# Mutational analysis of a minibinder against the RNase III domain of Dicer-like protein 2

Target, the RNase III domain of Aspergillus oryzae Dicer-like protein 2: DGDLQRHLGYTFKNEDLLIEALTHPSCQHDQTTQSYQRLEFLGDAILDMVIVPIIFQYSNKISPGDMTLIKHAVVNANLLGFFCMEFSIEQDKTKVEKTPDGRFAVKSETQHVELWRFMRFNSLDLQTSRDAALDRHRRLRNKILTSLYHGPSYPWQSLSQLYADKFFSDIVESVLGAIYVDSG

Starting binder, 82 residues: MSIFDEVFNIFPGGGIALFLLLIIGIVLVRAFGEKVNPKAFKKYVKEFKKAVKKVKDKSLKKKAKKGLKILEELDKELKKND

Folding the sequences together gives this model.
């Protein structure tokens, strides 16, 4: 969890907030741990507060309708979900290896762990839906990234075909909400 | 005080904040590039670069530099259409 906070660029004072942000409502029978819903609600508002001023400042001659369309292109389940699945954490894993001469050496290797893997679920149906979405991500990933990074246009159709479950985008927002609460 | 400074005041999660700012920059160009002010986007990229320089964690900084290169290429793309 130190590696997750390091890659978020924020160290929590109350780590229970991070656990809450990563806890799906399917786990809500636990009286000591709340799910991400309240933090997601807050994070959605915070994300709007970030995005709208940027759109206003960095766009020319745009209508309020265009501003709405730009915001919708940024804050939608498929795009945020896509990037939730792209966000990876580097973890160093220490191994003890026996060398060919019979001695032991300590080795460090870097392991990539995706953000969604830290999410807590308690539903087989949700795990099945998650795995189907991850399969779609794997198939569509290169097409989506090529369109985003190299153009020519925003990949509306490919993102629609991703059909990322809402919980992928929800944890992006809930983590933002958790940082906001813990930092304030 | 820049808009980037205000973003980091709202939530000081430097890694995830930079990640979101990268996404926003990409969407602006790819979905609405003809409506983006090229001078303003150049400033956006400069502010992103300054934020990347402030990143202390080596692994996060490496990822942020990759994002910066993407935004710099988008900046070049917008200049060609100016």
């Amino acid at each position: 969890d130190g590696d997750l906070q390091r890659h978020l660029g924020y160290t929590f004072k109350n780590e229970d907030l991070l656990i809450e942000a990563l806890t799906h409502p399917s786990c809500q029978h636990d009286q000591t741990t709340q799910s991400y819903q309240r933090l997601e609600f807050l994070g959605d508002a915070i994300l709007d507060m970030v995005i709208v001023p940027i759109i206003f400042q960095y766009s020319n001659k745009i209508s309020p309708g265009d501003m709405t369309l730009i915001k919708h292109a940024v804050v939608n389940a498929n795009l945020l979900g896509f990037f939730c699945m792209e966000f990876s954490i580097e973890q160093d894993k220490t191994k003890v290896e026996k060398t060919p001469d019979g001695r032991f050496a300590v080795k460090s290797e870097t392991q990539h762990v995706e953000l969604w893997r830290f999410m807590r679920f308690n539903s087989l149906d949700l795990q099945t839906s998650r795995d189907a979405a991850l399969d779609r991500h794997r198939r569509l990933r290169n097409k989506i990234l090529t369109s985003l990074y190299h153009g020519p246009s925003y990949p509306w159709q490919s993102l629609s075909q991703l059909y990322a479950d809402k919980f992928f985008s929800d944890i992006v927002e809930s983590v933002l909400g958790a940082i906001y609460v813990d930092s304030g | 005080m820049s808009i980037f400074d205000e973003v980091f005041n709202i939530f000081p999660g430097g890694g995830i904040a930079l990640f979101l700012l990268l996404i926003i920059g990409i969407v602006l160009v790819r979905a609405f590039g003809e409506k983006v002010n090229p001078k303003a986007f150049k400033k956006y990229v400069k502010e992103f670069k300054k934020a990347v320089k402030k990143v202390k964690d080596k692994s996060l900084k490496k990822k942020a530099k990759k994002g910066l290169k993407i935004l710099e290429e988008l900046d070049k793309e917008l200049k060609k259409n100016d």

The site is a largely helical, hydrophobic surface that includes target Leu47, Val50, Ile54, Val74, Phe83 and Leu176. It is bordered by target loops near Gly9, Asn60 and Tyr154. Of the binder's four helices, helix 2 supplies most of the starting interface.

All structures and binding outcomes are computational estimates, and none has been measured. Each trial mutates the parent sequence, meaning the best design up to that point, and is compared with it.

## Trial 1: Lys42→Arg/Leu60→Gln

Owing to Lys42→Arg/Leu60→Gln, the complex is predicted to strengthen slightly. In helix 4, binder Leu60 only grazes target Arg6, His7 and Gly9, whereas glutamine hydrogen-bonds to the Arg6 backbone. Binder position 42, in helix 3, has no persistent target contact with either side chain. An amide plausibly suits this polar edge, although the two mutations are not tested separately. Both enter the parent sequence.

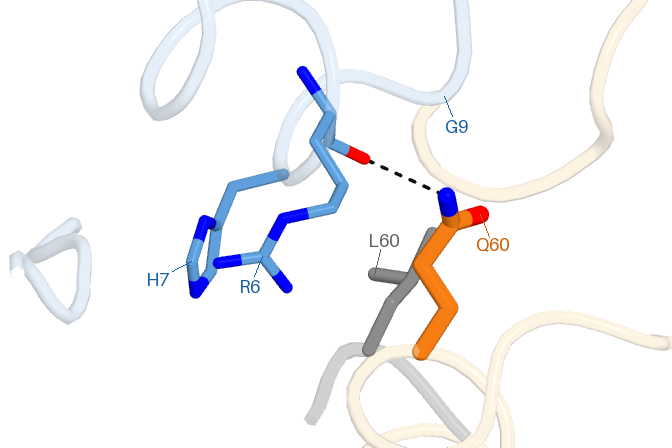
Binder Leu60→Gln beside target Arg6, His7 and Gly9, with the old side chain in gray, the new one in orange and target residues in blue. In every panel, a dashed line is a polar contact in that particular model; the text follows the consensus of the predictions, so the two can differ.

## Trial 2: Ile70→Asn

If Ile70→Asn is made, the binder is predicted to bind worse, though with some doubt. Both side chains rest against target Tyr149 from helix 4, but polar asparagine is presumably a poorer partner for an aromatic ring. Elsewhere, binder Ile24 loses target Val74, among other shifts. The parent sequence is retained.

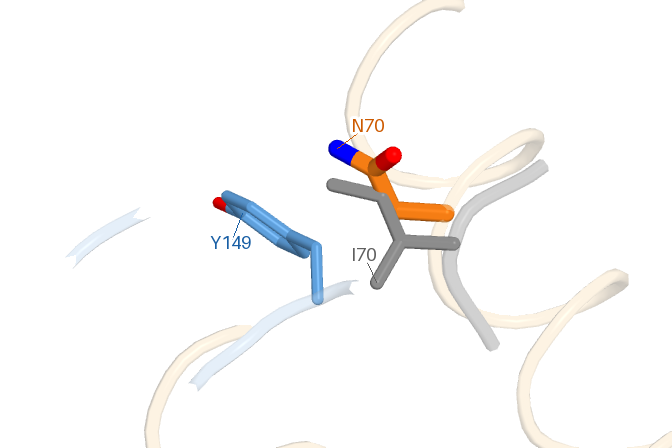
Binder Ile70→Asn beside target Tyr149.

## Trial 3: Asn37→Asp/Lys63→Gln

Provided Asn37→Asp/Lys63→Gln is present, the binder's hold is expected to stay about the same. Binder loop residue 37 exchanges faint contact with target Tyr58 and Asn60 for packing against target Lys61. In helix 4, binder Lys63 hydrogen-bonds to the backbone of target Ser88, while glutamine finds no lasting partner; the bond from binder Gln60 also disappears. These changes may offset one another or simply matter little. Neither mutation is kept.

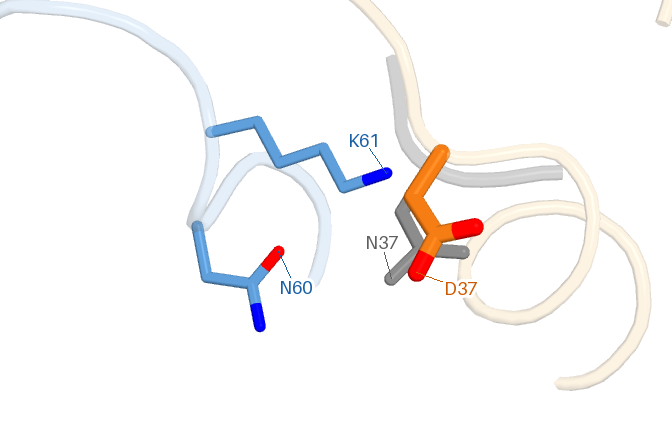
Binder Asn37→Asp with target Asn60 and Lys61.

## Trial 4: Gly14→Tyr

Gly14→Tyr seems to leave predicted affinity essentially intact. At the start of binder helix 2, glycine skims target Gly9, and tyrosine only brushes target Leu8 and Gly9. The ring apparently finds little surface to bury against, and the parent sequence stands.

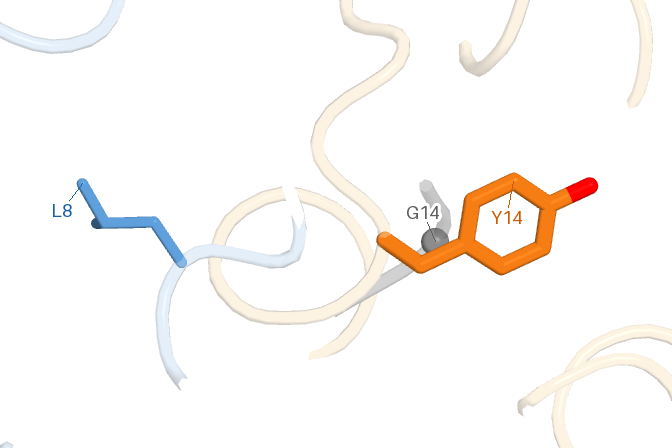
Binder Gly14→Tyr near target Leu8.

## Trial 5: Tyr44→Ala/Ser59→Ala

If Tyr44→Ala/Ser59→Ala were adopted, modelled binding would be largely untouched. Binder Tyr44 in helix 3 lies against target Ile54 and Tyr58, and alanine keeps only the latter contact. Binder position 59 in helix 4 remains marginal, close to target Arg6. Neither the ring nor the serine hydroxyl appears essential, but the pair is not carried forward.

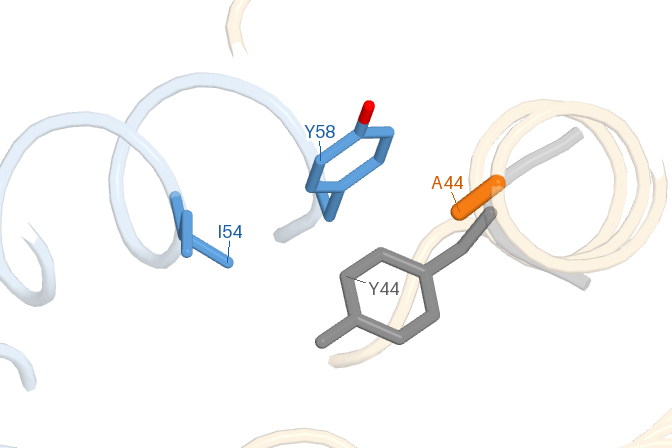
Binder Tyr44→Ala with target Ile54 and Tyr58.

## Trial 6: Ile16→Lys/Arg30→Val

The computed verdict on Ile16→Lys/Arg30→Val is far weaker binding. Both positions are in helix 2. Binder Arg30 hydrogen-bonds to the backbone of target Ser147, Leu148 and Tyr149, near a helix end where carbonyl groups commonly accept such bonds. Valine has no side-chain donor and simply meets target Ser153.

Binder Ile16 packs against target Leu8 and Leu176, whereas lysine loses both Leu176 and the main-chain hydrogen bond to Leu8. The lost bonds, the charge introduced among leucines, or both could account for the decline. The pair is discarded.

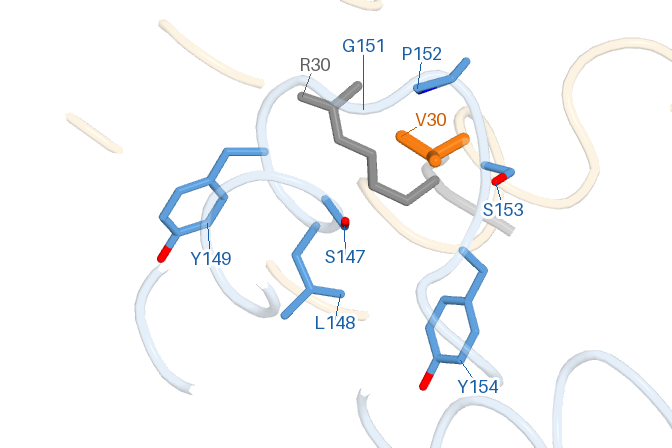
Binder Arg30→Val with target Ser147, Leu148, Tyr149, Ser153 and Tyr154.

## Trial 7: Ile26→Tyr/Lys63→Tyr

Owing to Ile26→Tyr/Lys63→Tyr, the modelled complex weakens greatly. Binder Ile26 in helix 2 sits against target Leu148 and Tyr149. Tyrosine keeps Leu148 and hydrogen-bonds to its backbone, but trades Tyr149 for target Tyr154. At binder position 63, tyrosine loses the bond to target Ser88 and scarcely reaches target Thr94.

Binder Ile16 and Leu28 also lose hydrophobic contacts while others form, suggesting that added bulk reseats the helix. The effect cannot be assigned to either mutation alone, and neither is kept.

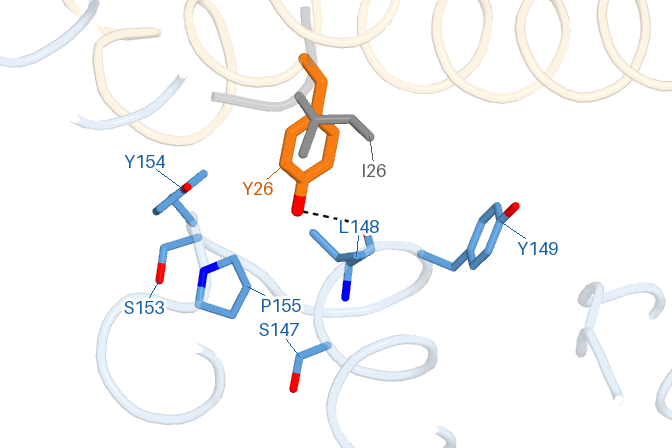
Binder Ile26→Tyr with target Leu148, Tyr149, Tyr154 and their neighbors.

## Trial 8: Ile24→Tyr

If Ile24→Tyr is made, the binder is expected to bind the target worse. In the middle of helix 2, binder Ile24 contacts target Ile51, Ile54 and Val74. Tyrosine gives up Ile54 and extends to target Leu47 and Val50, while binder Arg30 loses its bond to target Ser147. A large ring with a polar tip probably fits this aliphatic patch poorly despite its longer reach. The parent sequence keeps isoleucine.

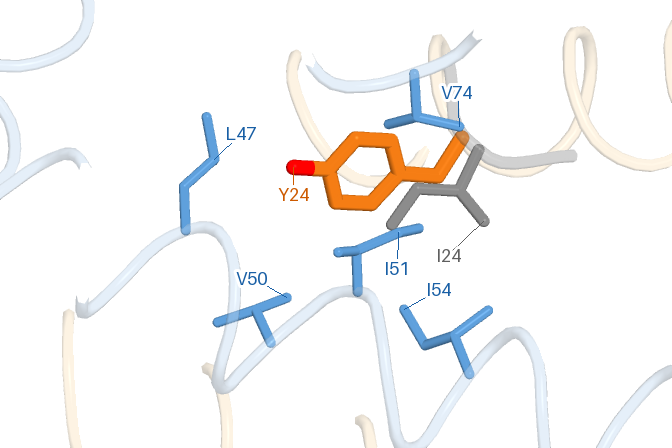
Binder Ile24→Tyr among target Leu47, Val50, Ile51, Ile54 and Val74.

## Trial 9: Phe19→Leu/Arg30→Lys

With Phe19→Leu/Arg30→Lys present, the binder's predicted hold is roughly unchanged. In helix 2, binder Leu19 contacts target Phe83 as phenylalanine does. Binder Lys30 preserves hydrogen bonds to the backbone of target Ser147 and Leu148, and bonds to target Gly151 in place of Tyr149. Together with trial 6, this suggests that a long, cationic donor suits position 30, although both trials include a second mutation. The parent sequence is unchanged.

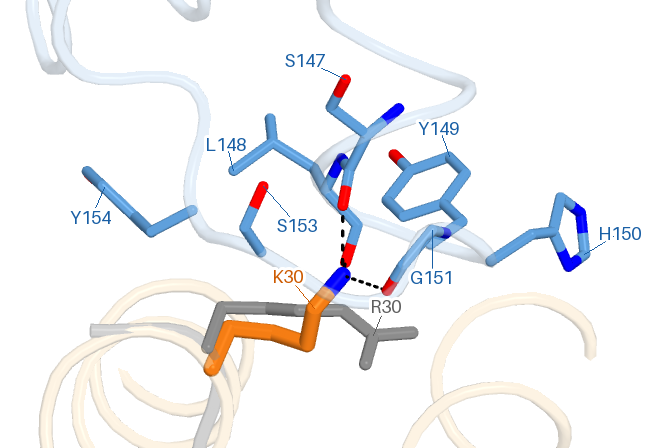
Binder Arg30→Lys with target Ser147, Leu148, Tyr149, Gly151 and Tyr154.

## Trial 10: Ile16→Tyr/Gln60→His

Ile16→Tyr/Gln60→His seems to diminish computed affinity, though the result is uncertain. In helix 2, binder Tyr16 retains target Leu8 and Leu176, adds target Phe87, Val172 and Val175, and hydrogen-bonds to the Val172 backbone. However, nearby binder Phe11 and Leu20 lose target Ile46 and Leu47, respectively, and binder His60 lacks glutamine's bond to target Arg6. These losses may outweigh what the ring adds. Neither mutation is retained.

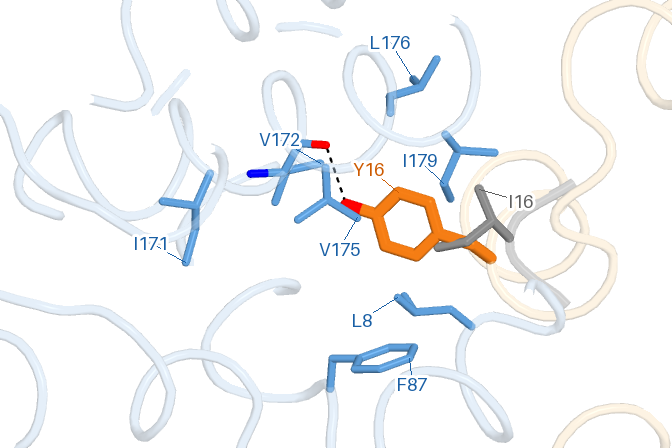
Binder Ile16→Tyr among target Leu8, Phe87, Val172, Val175 and Leu176.

## Trial 11: Gly13→Tyr/Glu77→Ser

If Gly13→Tyr/Glu77→Ser were adopted, predicted binding would stay much as it is. Binder loop position 13 only skirts target Gly9, with or without the ring. In helix 4, serine loses the faint contact between binder Glu77 and target His150. Both positions appear peripheral, and the parent sequence stands.

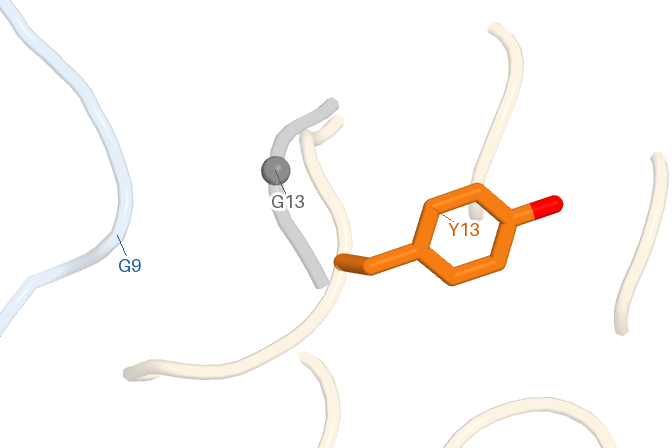
Binder Gly13→Tyr near target Gly9.

## Trial 12: Lys35→Phe/Lys63→Gln

The computed verdict on Lys35→Phe/Lys63→Gln is improved binding. At the end of helix 2, binder Lys35 lies against target Ile62 and forms a salt bridge with target Asp66. Phenylalanine forfeits the charge pair but touches both residues and reaches target Ile70, while its main chain hydrogen-bonds to target Asn60. Binder Val27 and Phe32 also gain target Ala73 and Trp156, respectively.

Binder Gln63 again lacks the bond to target Ser88. Its presence in the neutral trial 3 points toward hydrophobic packing by Phe35 as the source of the gain, but no variant isolates this. Both mutations join the parent sequence.

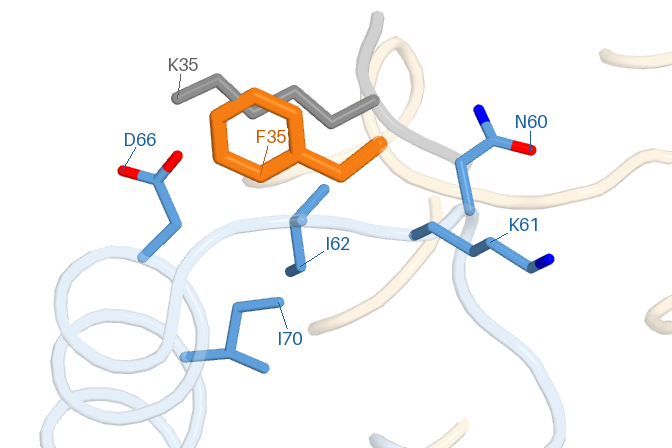
Binder Lys35→Phe with target Asn60, Ile62, Asp66 and Ile70.

## Trial 13: Phe19→Leu

Owing to Phe19→Leu, the complex is predicted to strengthen slightly. Binder Phe19 in helix 2 packs against target Phe83 and Phe87, which leucine touches only lightly. Binder Phe35 gains a further hydrogen bond to target Asn60, but the local contacts do not explain the improvement. Trial 9 differs in both its parent sequence and its accompanying mutation, so the results need not conflict. Leucine is carried forward.

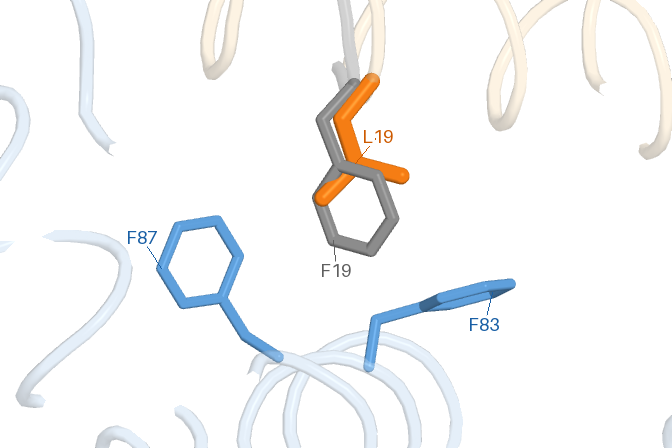
Binder Phe19→Leu beside target Phe83 and Phe87.

## Trial 14: Ile3→Val/Phe32→Leu

If Ile3→Val/Phe32→Leu is made, the binder is predicted to bind worse. In helix 1, binder Val3 keeps target Ile54 and Gln57 but loses Pro53. In helix 2, binder Phe32 spans target Leu69, Ile70, Ala73 and Trp156; leucine retains only Ile70 of these and turns to target Tyr58 and Ile62. Binder Ala31 also loses target Tyr154 and Trp156. Poorer coverage of this aromatic patch is a plausible cause, although either truncation may contribute. The pair is discarded.

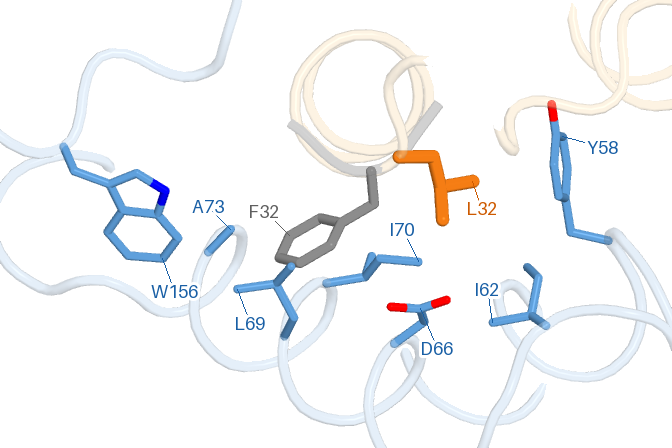
Binder Phe32→Leu with target Tyr58, Ile62, Leu69, Ile70, Ala73 and Trp156.

## The resulting design

The best design comes from trial 13 and carries Phe19→Leu/Lys35→Phe/Lys42→Arg/Leu60→Gln/Lys63→Gln. It is predicted to bind far better than the starting binder, and its interface is modelled with confidence.

Final binder: MSIFDEVFNIFPGGGIALLLLLIIGIVLVRAFGEFVNPKAFRKYVKEFKKAVKKVKDKSQKKQAKKGLKILEELDKELKKND

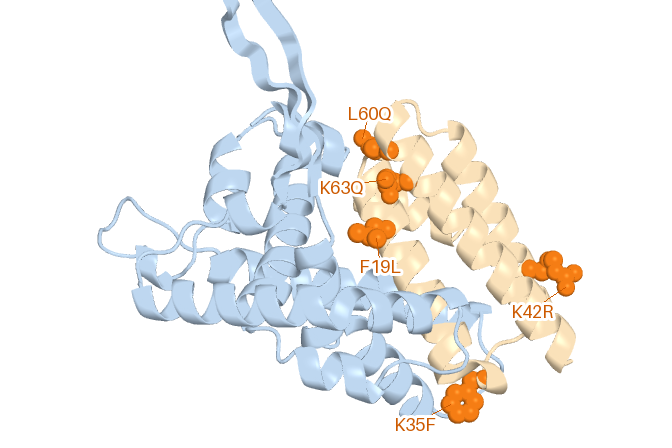
The whole final complex, with the target in pale blue, the binder in pale orange and side chains that differ from the start as orange spheres.

## What the predictions favor

The predictions favor a hydrophobic face on binder helix 2, with aliphatic residues at positions 16, 20, 23, 24, 26 and 27, supported by binder Ile3, Val7 and Phe11. Leucine is slightly preferred to phenylalanine at position 19, while the best design has phenylalanines at 32 and 35 around target Ile70. Binder position 70 probably does better as a nonpolar partner for target Tyr149.

The favored polar contacts mainly engage the target backbone. Arginine, or apparently lysine, at binder position 30 bonds to the helix end around target Leu148, and glutamine at binder position 60 reaches target Arg6. The salt bridge to target Asp66 appears dispensable.

Tyrosine at peripheral binder positions 13 and 14 shows no predicted benefit, and at position 24 it is disfavored. On the less direct evidence of paired mutations, the predictions also argue against lysine or tyrosine at 16, tyrosine at 26, valine at 30 and loss of the ring at 32.